# Mutating a nanobody against a DUF4397 domain-containing protein

How does a flexible loop grip a surface made largely of β-strands? An exposed strand offers backbone hydrogen bonds, but water competes for them, and the surrounding side chains mix hydrocarbon with polar groups. This is the problem at our site on a DUF4397 domain-containing protein from Flavihumibacter petaseus. Every structure and every effect on binding described here is a computed prediction, not a measurement.

Target: MRNFSFALVFALVFMAACQKDETTEGPKARIALINAALDSEPISLLLDDQPLNEVPVSFGEASGTAENAYLPTGPGVRTTTWKVGESIVADNKFLAWSPGKYYTMIHYDTAVNGVAPILILNDDPQPNDSVGKGRFINCVAGSDSLTLWLIRPLNATRNDTTRVASKQVWLGFSNTSNNINGAYNATIQPKEYWLQLLSRDSTILFRDTLTFQSKQMYTFVGIGETGGTGAKSPQVKLVLQPK

Starting nanobody: QVQLVESGGGLVQAGGSLRLSCAASGRTSSINGMGWFRQAQGKEREFVATITWIGGITYYTNSVKGRFTISRDDATNTVYLQMNSLKPEDTAIYYCAASDVLILDGTVEESYFQYWGQGTQVTVSS

Predicted complex (target, then binder):
Amino acid sequence: MRNFSFALVFALVFMAACQKDETTEGPKARIALINAALDSEPISLLLDDQPLNEVPVSFGEASGTAENAYLPTGPGVRTTTWKVGESIVADNKFLAWSPGKYYTMIHYDTAVNGVAPILILNDDPQPNDSVGKGRFINCVAGSDSLTLWLIRPLNATRNDTTRVASKQVWLGFSNTSNNINGAYNATIQPKEYWLQLLSRDSTILFRDTLTFQSKQMYTFVGIGETGGTGAKSPQVKLVLQPK
Amino acid sequence: QVQLVESGGGLVQAGGSLRLSCAASGRTSSINGMGWFRQAQGKEREFVATITWIGGITYYTNSVKGRFTISRDDATNTVYLQMNSLKPEDTAIYYCAASDVLILDGTVEESYFQYWGQGTQVTVSS
Repeated sequence: MRNFSFALVFALVFMAACQKDETTEGPKARIALINAALDSEPISLLLDDQPLNEVPVSFGEASGTAENAYLPTGPGVRTTTWKVGESIVADNKFLAWSPGKYYTMIHYDTAVNGVAPILILNDDPQPNDSVGKGRFINCVAGSDSLTLWLIRPLNATRNDTTRVASKQVWLGFSNTSNNINGAYNATIQPKEYWLQLLSRDSTILFRDTLTFQSKQMYTFVGIGETGGTGAKSPQVKLVLQPK
Repeated sequence: QVQLVESGGGLVQAGGSLRLSCAASGRTSSINGMGWFRQAQGKEREFVATITWIGGITYYTNSVKGRFTISRDDATNTVYLQMNSLKPEDTAIYYCAASDVLILDGTVEESYFQYWGQGTQVTVSS
């Protein structure tokens, strides 16, 4: 009886701890990091002094895996430290990470006077069984507006076209109410397309050929600089952010 | 500490307008947002509107969208609530609040706000 009583009490404590851990692990927040800052050292985010990303994110890359940039973290008000290389560019800021919400943090420029150039989006990734979903974030330095097309020839005279973004301003950031434009509004058929990034005057800045899948969430990030050449030329980097 | 002083409350006819002001003073360098809550007689205090210091991002409770506009003046650490098309159900004590927490989405909790004004009465007559 005594040994069973100890085992029962110990099991109840263990079961309570497991249930409490399951409760504290409930609806986590999800954060994707994207480094779109030209010439940037790799970036890291710390929440309550604990690294979110084990591997610092290099220019042109995203956190997480190639298949999913989102990293899970405990929700709530967390102290937040933003690092570029070993340099702290923003620290001890309190950010409210809501349970079950998805966010994207984009480092888009060099910090000036300790001000971290970070765009924060609240996301709504809604995978679709039949199509991919996409969005474009314009981080091309010095650009004013860019257009992103997906083009697939059907026959000699007709194309299947999808406009992922039309005249998207630099950062594409405009908030007039509760809207932060983090929505994946482009519907992308699961096919091979030619990608074209166009300037305001319809000059082709970048081309690629990409194959898209259903159930996928694609973030297209414009990087580089207007008038840049070589590694600095305007480009589009693809980041996968499924739910 | 941060002190918040509201002004601009009063009596107004339905359909009318009022503009509330809230001036922040003291150790204001840590403020990441300010906003308005309201409490009608016999009800829980509810969120109305907030504006972030960085980015000027605004969030509103649904019942005031399109009628109320929150804005700020960085030079004076002051926020304003322009209330148009007022209804009797907008009658409440309106509290200014300030937060050292950066709010990232429309999920706004009262607990994010550490500093509170004394409140100003808004009464909308029919």

Numbering is sequential along each chain rather than by an antibody scheme.

In the starting model, the binder's CDR3 loop lies along the target's strand from Phe94 to Ala96, with binder residues Val101, Leu102, Leu104, Asp105 and Tyr112 touching the target. From CDR2, Ile57 reaches the target's Ile180. Each mutant is made from the running best and compared with it, and all mutations are in the binder.

## Leucine 102 to glutamate, leucine 104 to asparagine

This mutant is predicted to be severely damaging. Leu102 hydrogen-bonds through its backbone to the target's Phe94 and Ala96 and leans on Leu95, while Leu104 nestles among the target's Leu95, Trp97, Tyr103 and Ile120. The mutant cannot be placed reliably. Polar groups are probably costly to strip of water here, though either mutation could be responsible.

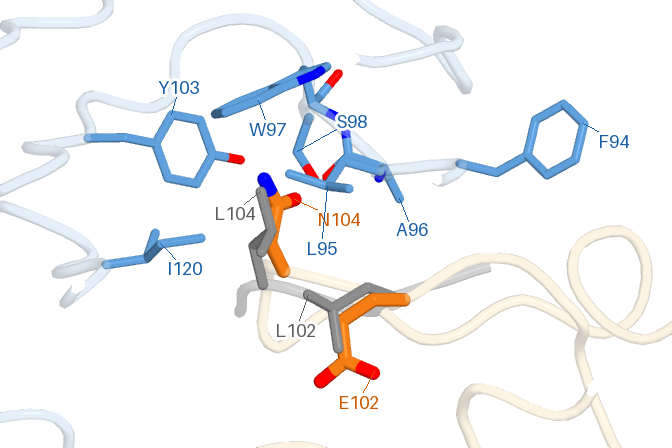
Glu102 and Asn104 are overlaid on the earlier pose near Leu95 and Trp97, with old side chains gray, new ones orange and target residues blue. Throughout, dashed lines are the polar contacts of just the one model drawn; a bond that most other predictions lack is treated as absent in the text.

## Tyrosine 59 to glutamine, leucine 102 to isoleucine

The pair is far inferior by the score. Tyr59, in CDR2, has no lasting contact with the target, and isoleucine keeps position 102 hydrophobic while moving its branch nearer the backbone. Yet the binding mode becomes uncertain, and the contacts do not say why.

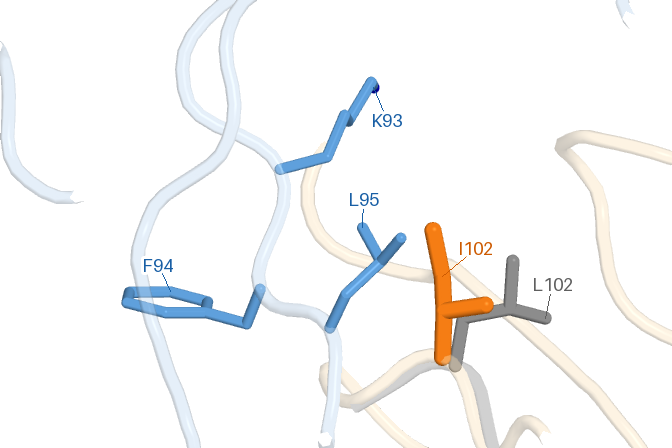
Leucine 102 to isoleucine is shown beside the target's Lys93, Phe94 and Leu95.

## Asparagine 32 to arginine, aspartate 105 to glycine

Heavy damage is predicted. Asn32, in CDR1, only grazes the target's Phe94, whereas Asp105 hydrogen-bonds to the target's Ser98 and Tyr103 and touches Asn122. No dependable complex emerges. Glycine cannot make those side-chain bonds, a plausible cause, although the bulky arginine may contribute.

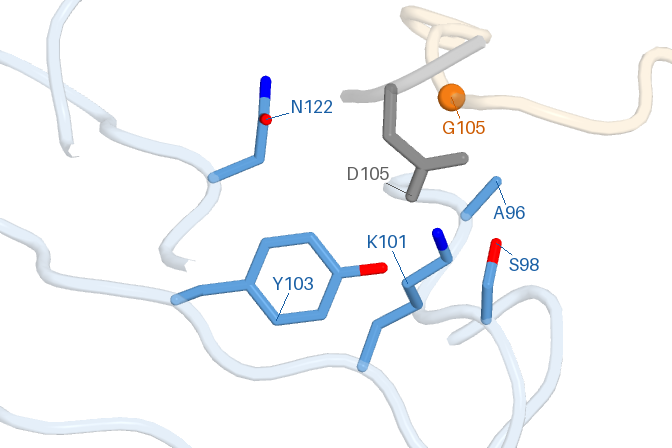
Aspartate 105 to glycine is overlaid on the earlier pose near the target's Ser98, Tyr103 and Asn122.

## Isoleucine 57 to valine, valine 101 to tyrosine

By the score, this mutant is greatly inferior. It shortens the side chain touching the target's Ile180 and enlarges the one fitted against Val77, Phe94 and Ala96. Its placement is unresolved. Tyrosine may be too large for valine's niche, but the two mutations are not separated.

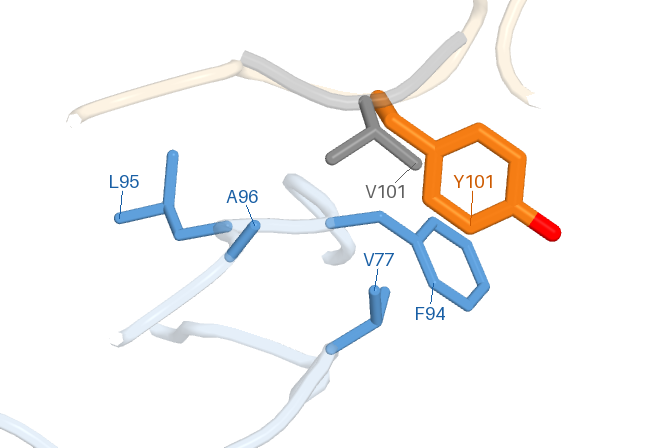
Valine 101 to tyrosine appears with the target's Val77, Phe94 and Ala96.

## Threonine 58 to aspartate, leucine 104 to asparagine

These mutations are predicted to be very damaging. Thr58 has no persistent partner on the target, while Leu104 again gives up its hydrophobic side chain, and no trustworthy pose results. Asparagine at 104 is now common to two setbacks, suggesting a poor match to the target's Leu95 and Trp97.

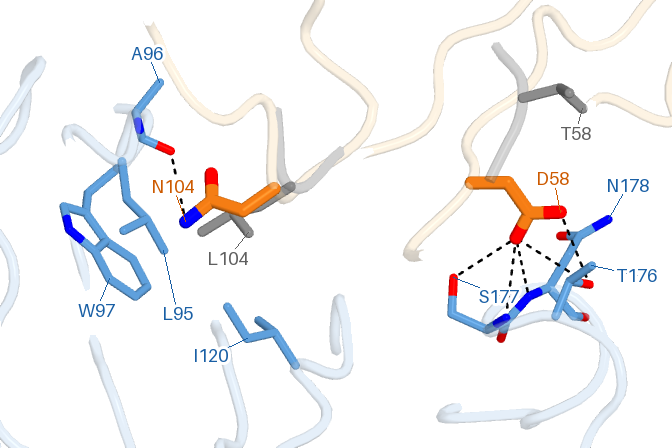
Asn104 and Asp58 are shown with target residues including Leu95, Trp97 and Ser177.

## Threonine 58 to alanine

This mutation is predicted to be advantageous, and the mutant becomes the running best. Neither threonine nor alanine holds a contact with the target, so contacts do not explain the gain. An indirect effect on the shape of CDR2 is possible.

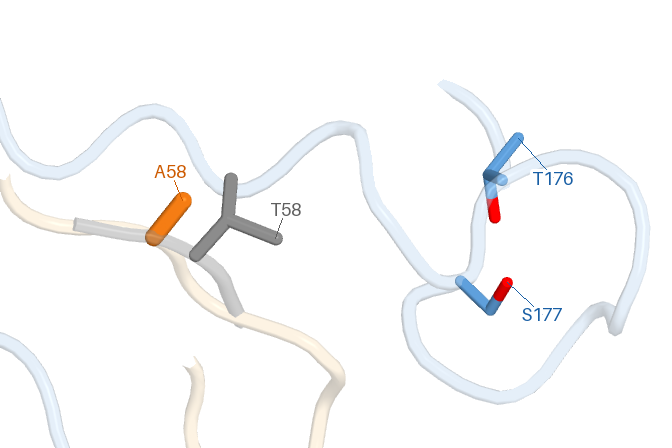
Threonine 58 to alanine is drawn with the target's Thr176 and Ser177.

## Tyrosine 112 to asparagine

The mutant is far inferior by the score to the Ala58 design. Tyr112 rests against the target's Val77 and Ala96, and with asparagine the complex is no longer well defined. Since this mutation stands alone, tyrosine evidently matters, perhaps because its ring covers those small nonpolar side chains.

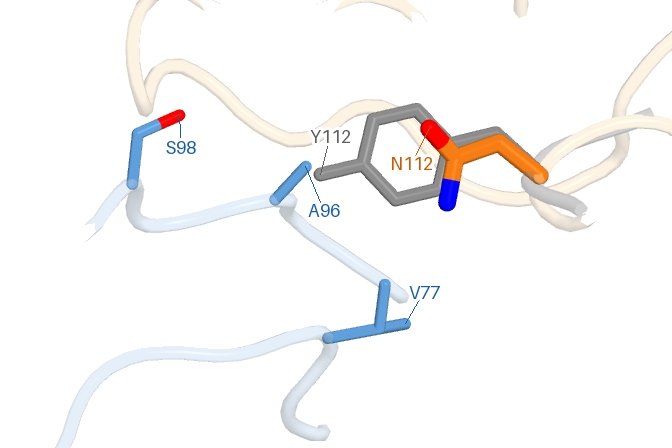
Tyrosine 112 to asparagine is overlaid on the earlier pose beside the target's Val77 and Ala96.

## Asparagine 32 to isoleucine, leucine 102 to asparagine

The prediction is that this pair is damaging, though less drastically than the earlier setbacks. Ile32 contacts the target's Lys93, where Asn32 only skimmed Lys93 and Phe94. Asn102 retains the backbone bonds to Phe94 and Ala96 and the contact with Leu95, and the binder's Asp105 settles against the target's Tyr103.

Backbone pairing can thus survive a change of side chain. An amide may suit Leu95 less well than leucine does, but Ile32 could also account for the decline.

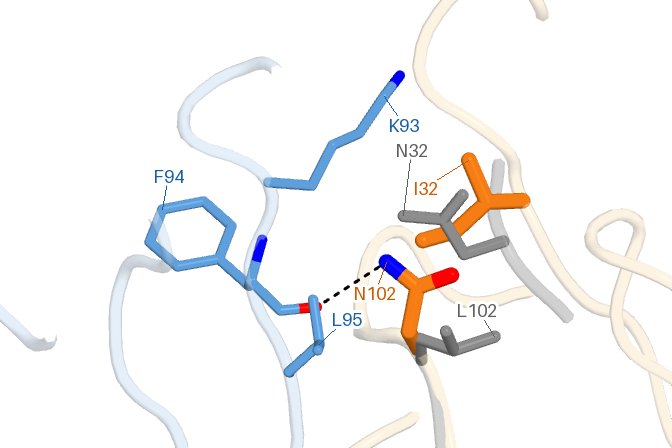
Asn102 and Ile32 appear with the target's Lys93, Phe94 and Leu95.

## Leucine 104 to alanine, tyrosine 112 to tryptophan

A large loss is predicted from this damaging combination. Alanine offers only a methyl group to the target's Leu95, Trp97, Tyr103 and Ile120, while tryptophan brings a larger ring to Val77 and Ala96. The mutant finds no convincing position. Both changes preserve hydrophobic character, so size and shape probably matter at one or both sites.

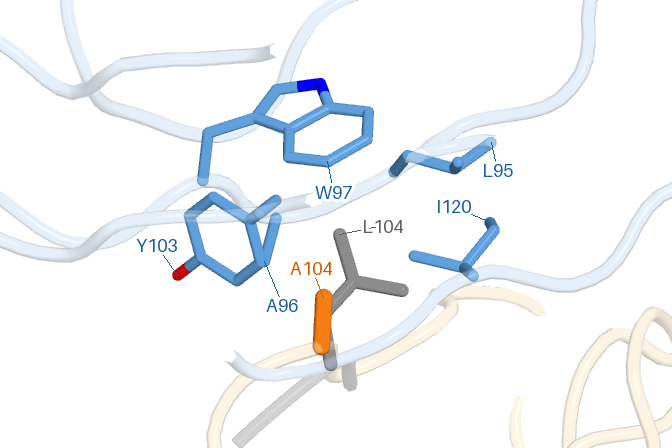
Leucine 104 to alanine is shown with the target's Leu95, Trp97, Tyr103 and Ile120.

## Aspartate 105 to serine

Serine is markedly inferior by the score, with a large drop. In the running best, Asp105 hydrogen-bonds to the target's Ser98 and Tyr103 and lies against Lys101. The mutant cannot be positioned with confidence. Serine can hydrogen-bond too, so we infer that aspartate's reach or negative charge is important.

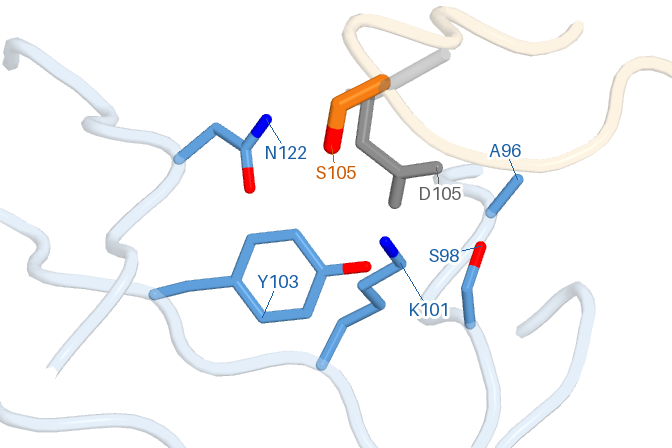
Aspartate 105 to serine is overlaid on the earlier pose near the target's Ser98, Lys101 and Tyr103.

## Aspartate 100 to tryptophan

This mutation is predicted to be strongly damaging. Asp100 merely brushes the target's Phe94, yet tryptophan leaves the whole binding mode in doubt. So light a contact hardly explains the result; the large ring may crowd the interface, or aspartate may help shape CDR3.

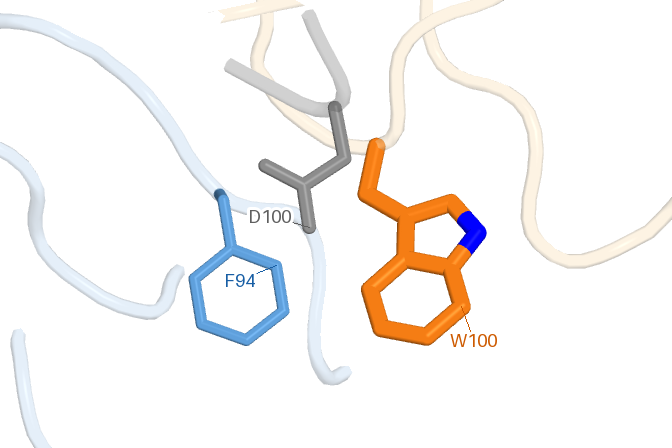
Aspartate 100 to tryptophan appears beside the target's Phe94.

## Glycine 55 to glutamine, leucine 102 to isoleucine

Superior by the score, this mutant becomes the running best, carrying both mutations along with Ala58. Gly55 had no stable contact, whereas Gln55 lies against the target's Leu119 and Ile120 and hydrogen-bonds to the Ile120 backbone. Ile102 keeps the bonds to Phe94 and Ala96 and the contact with Leu95, and also touches Lys93.

A new CDR2 anchor is an attractive explanation, but neither mutation is isolated. Ile102 also appeared in the much poorer Gln59 mutant, a reminder that a pair's outcome is no verdict on each member.

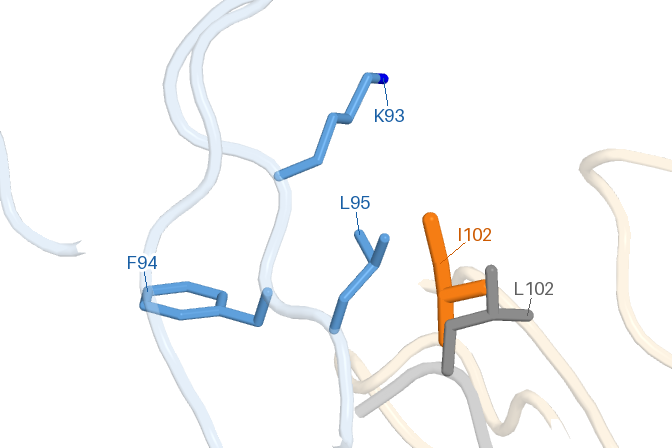
Leucine 102 to isoleucine is drawn against the target's Lys93, Phe94 and Leu95.

## Aspartate 100 to threonine, aspartate 105 to glycine

Severe damage is predicted for this pair. In the running best, Asp100 sits against the target's Phe94, and Asp105 bonds to Ser98 and Tyr103. Without these carboxylates, no reliable arrangement is found. This agrees with the serine result at 105, but says little about threonine at 100.

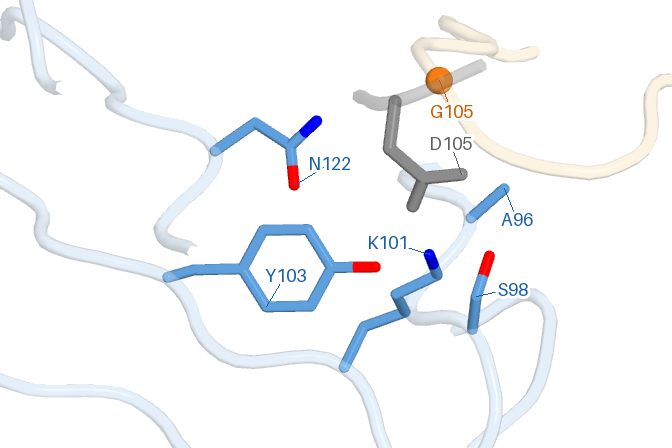
Aspartate 105 to glycine is overlaid on the earlier pose with the target's Ser98, Lys101 and Tyr103.

## Leucine 104 to glutamate, tyrosine 112 to glutamine

This mutant is inferior by a wide margin in the score. Glutamate brings a charge to the hydrophobic cluster around the target's Trp97, and glutamine removes the ring over Val77 and Ala96. The pose becomes indeterminate, plausibly because neither polar side chain reproduces the original fit.

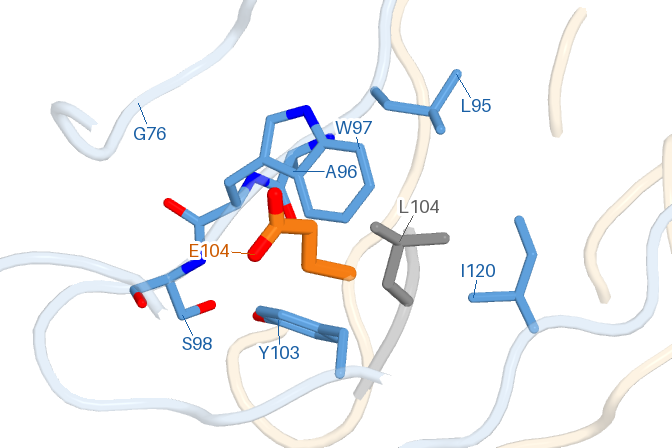
Leucine 104 to glutamate is overlaid on the earlier pose among the target's Leu95, Trp97, Tyr103 and Ile120.

## Isoleucine 54 to phenylalanine, isoleucine 57 to glutamine

Together these are predicted to be advantageous, and both are kept. Ile54 only grazes the target's Ile120, while Phe54 makes firm contact with it. Ile57 has by now lost steady contact with the target, and Gln57 lightly touches Asn178 and Ile180. The ring may bury more nonpolar surface and the amide may suit an exposed position, but their contributions cannot be separated.

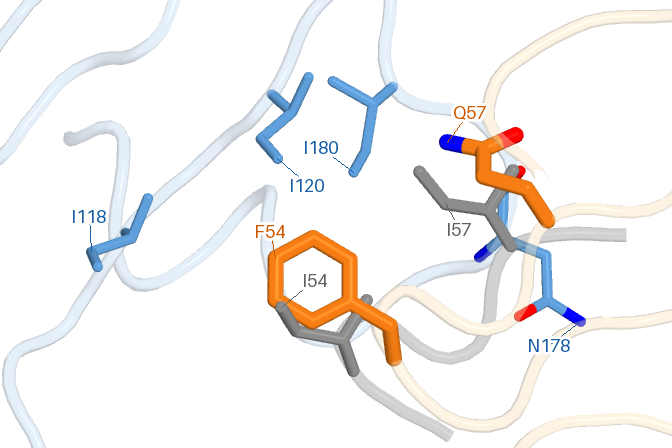
Phe54 and Gln57 are shown with the target's Ile118, Ile120, Asn178 and Ile180.

## The resulting design

This last mutant is the best overall, far superior to the start by the score, and its interface is predicted with confidence. It carries Phe54, Gln55, Gln57, Ala58 and Ile102.

Final nanobody: QVQLVESGGGLVQAGGSLRLSCAASGRTSSINGMGWFRQAQGKEREFVATITWFQGQAYYTNSVKGRFTISRDDATNTVYLQMNSLKPEDTAIYYCAASDVIILDGTVEESYFQYWGQGTQVTVSS

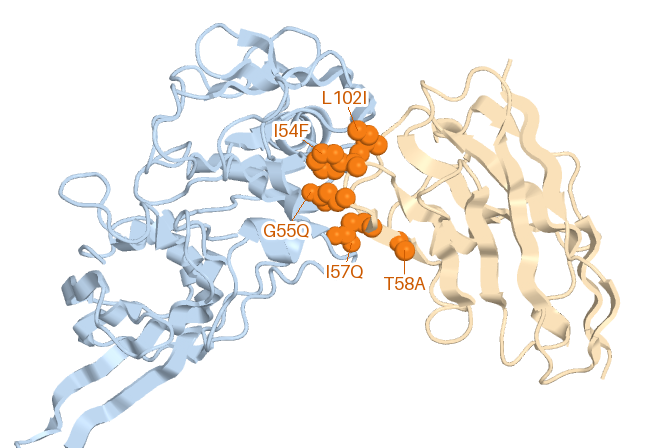
The final complex has the target in pale blue, the binder in pale orange and the mutated side chains as orange spheres.

## What this target wants from a binder

The predictions favor a CDR3 whose backbone at 102 pairs with the target's Phe94 and Ala96, with leucine or isoleucine there against Leu95. Around it they favor a compact valine at 101, tyrosine at 112 over the target's Val77 and Ala96, and aspartate at 105 bonding to Ser98 and Tyr103. Leucine at 104 fills the patch formed by the target's Leu95, Trp97, Tyr103 and Ile120, although its replacements were all tested alongside other mutations.

In CDR2, the predictions favor alanine at 58 and, on evidence from paired mutations, an aromatic ring at 54 and glutamine at 55, both engaging the target's Ile120, with glutamine at 57 on the periphery.

The clearest changes to avoid, each predicted to be damaging on its own, are tryptophan at 100, serine at 105 and asparagine at 112. Less directly, the predictions argue against small or polar side chains at 104 and a bulky one at 101.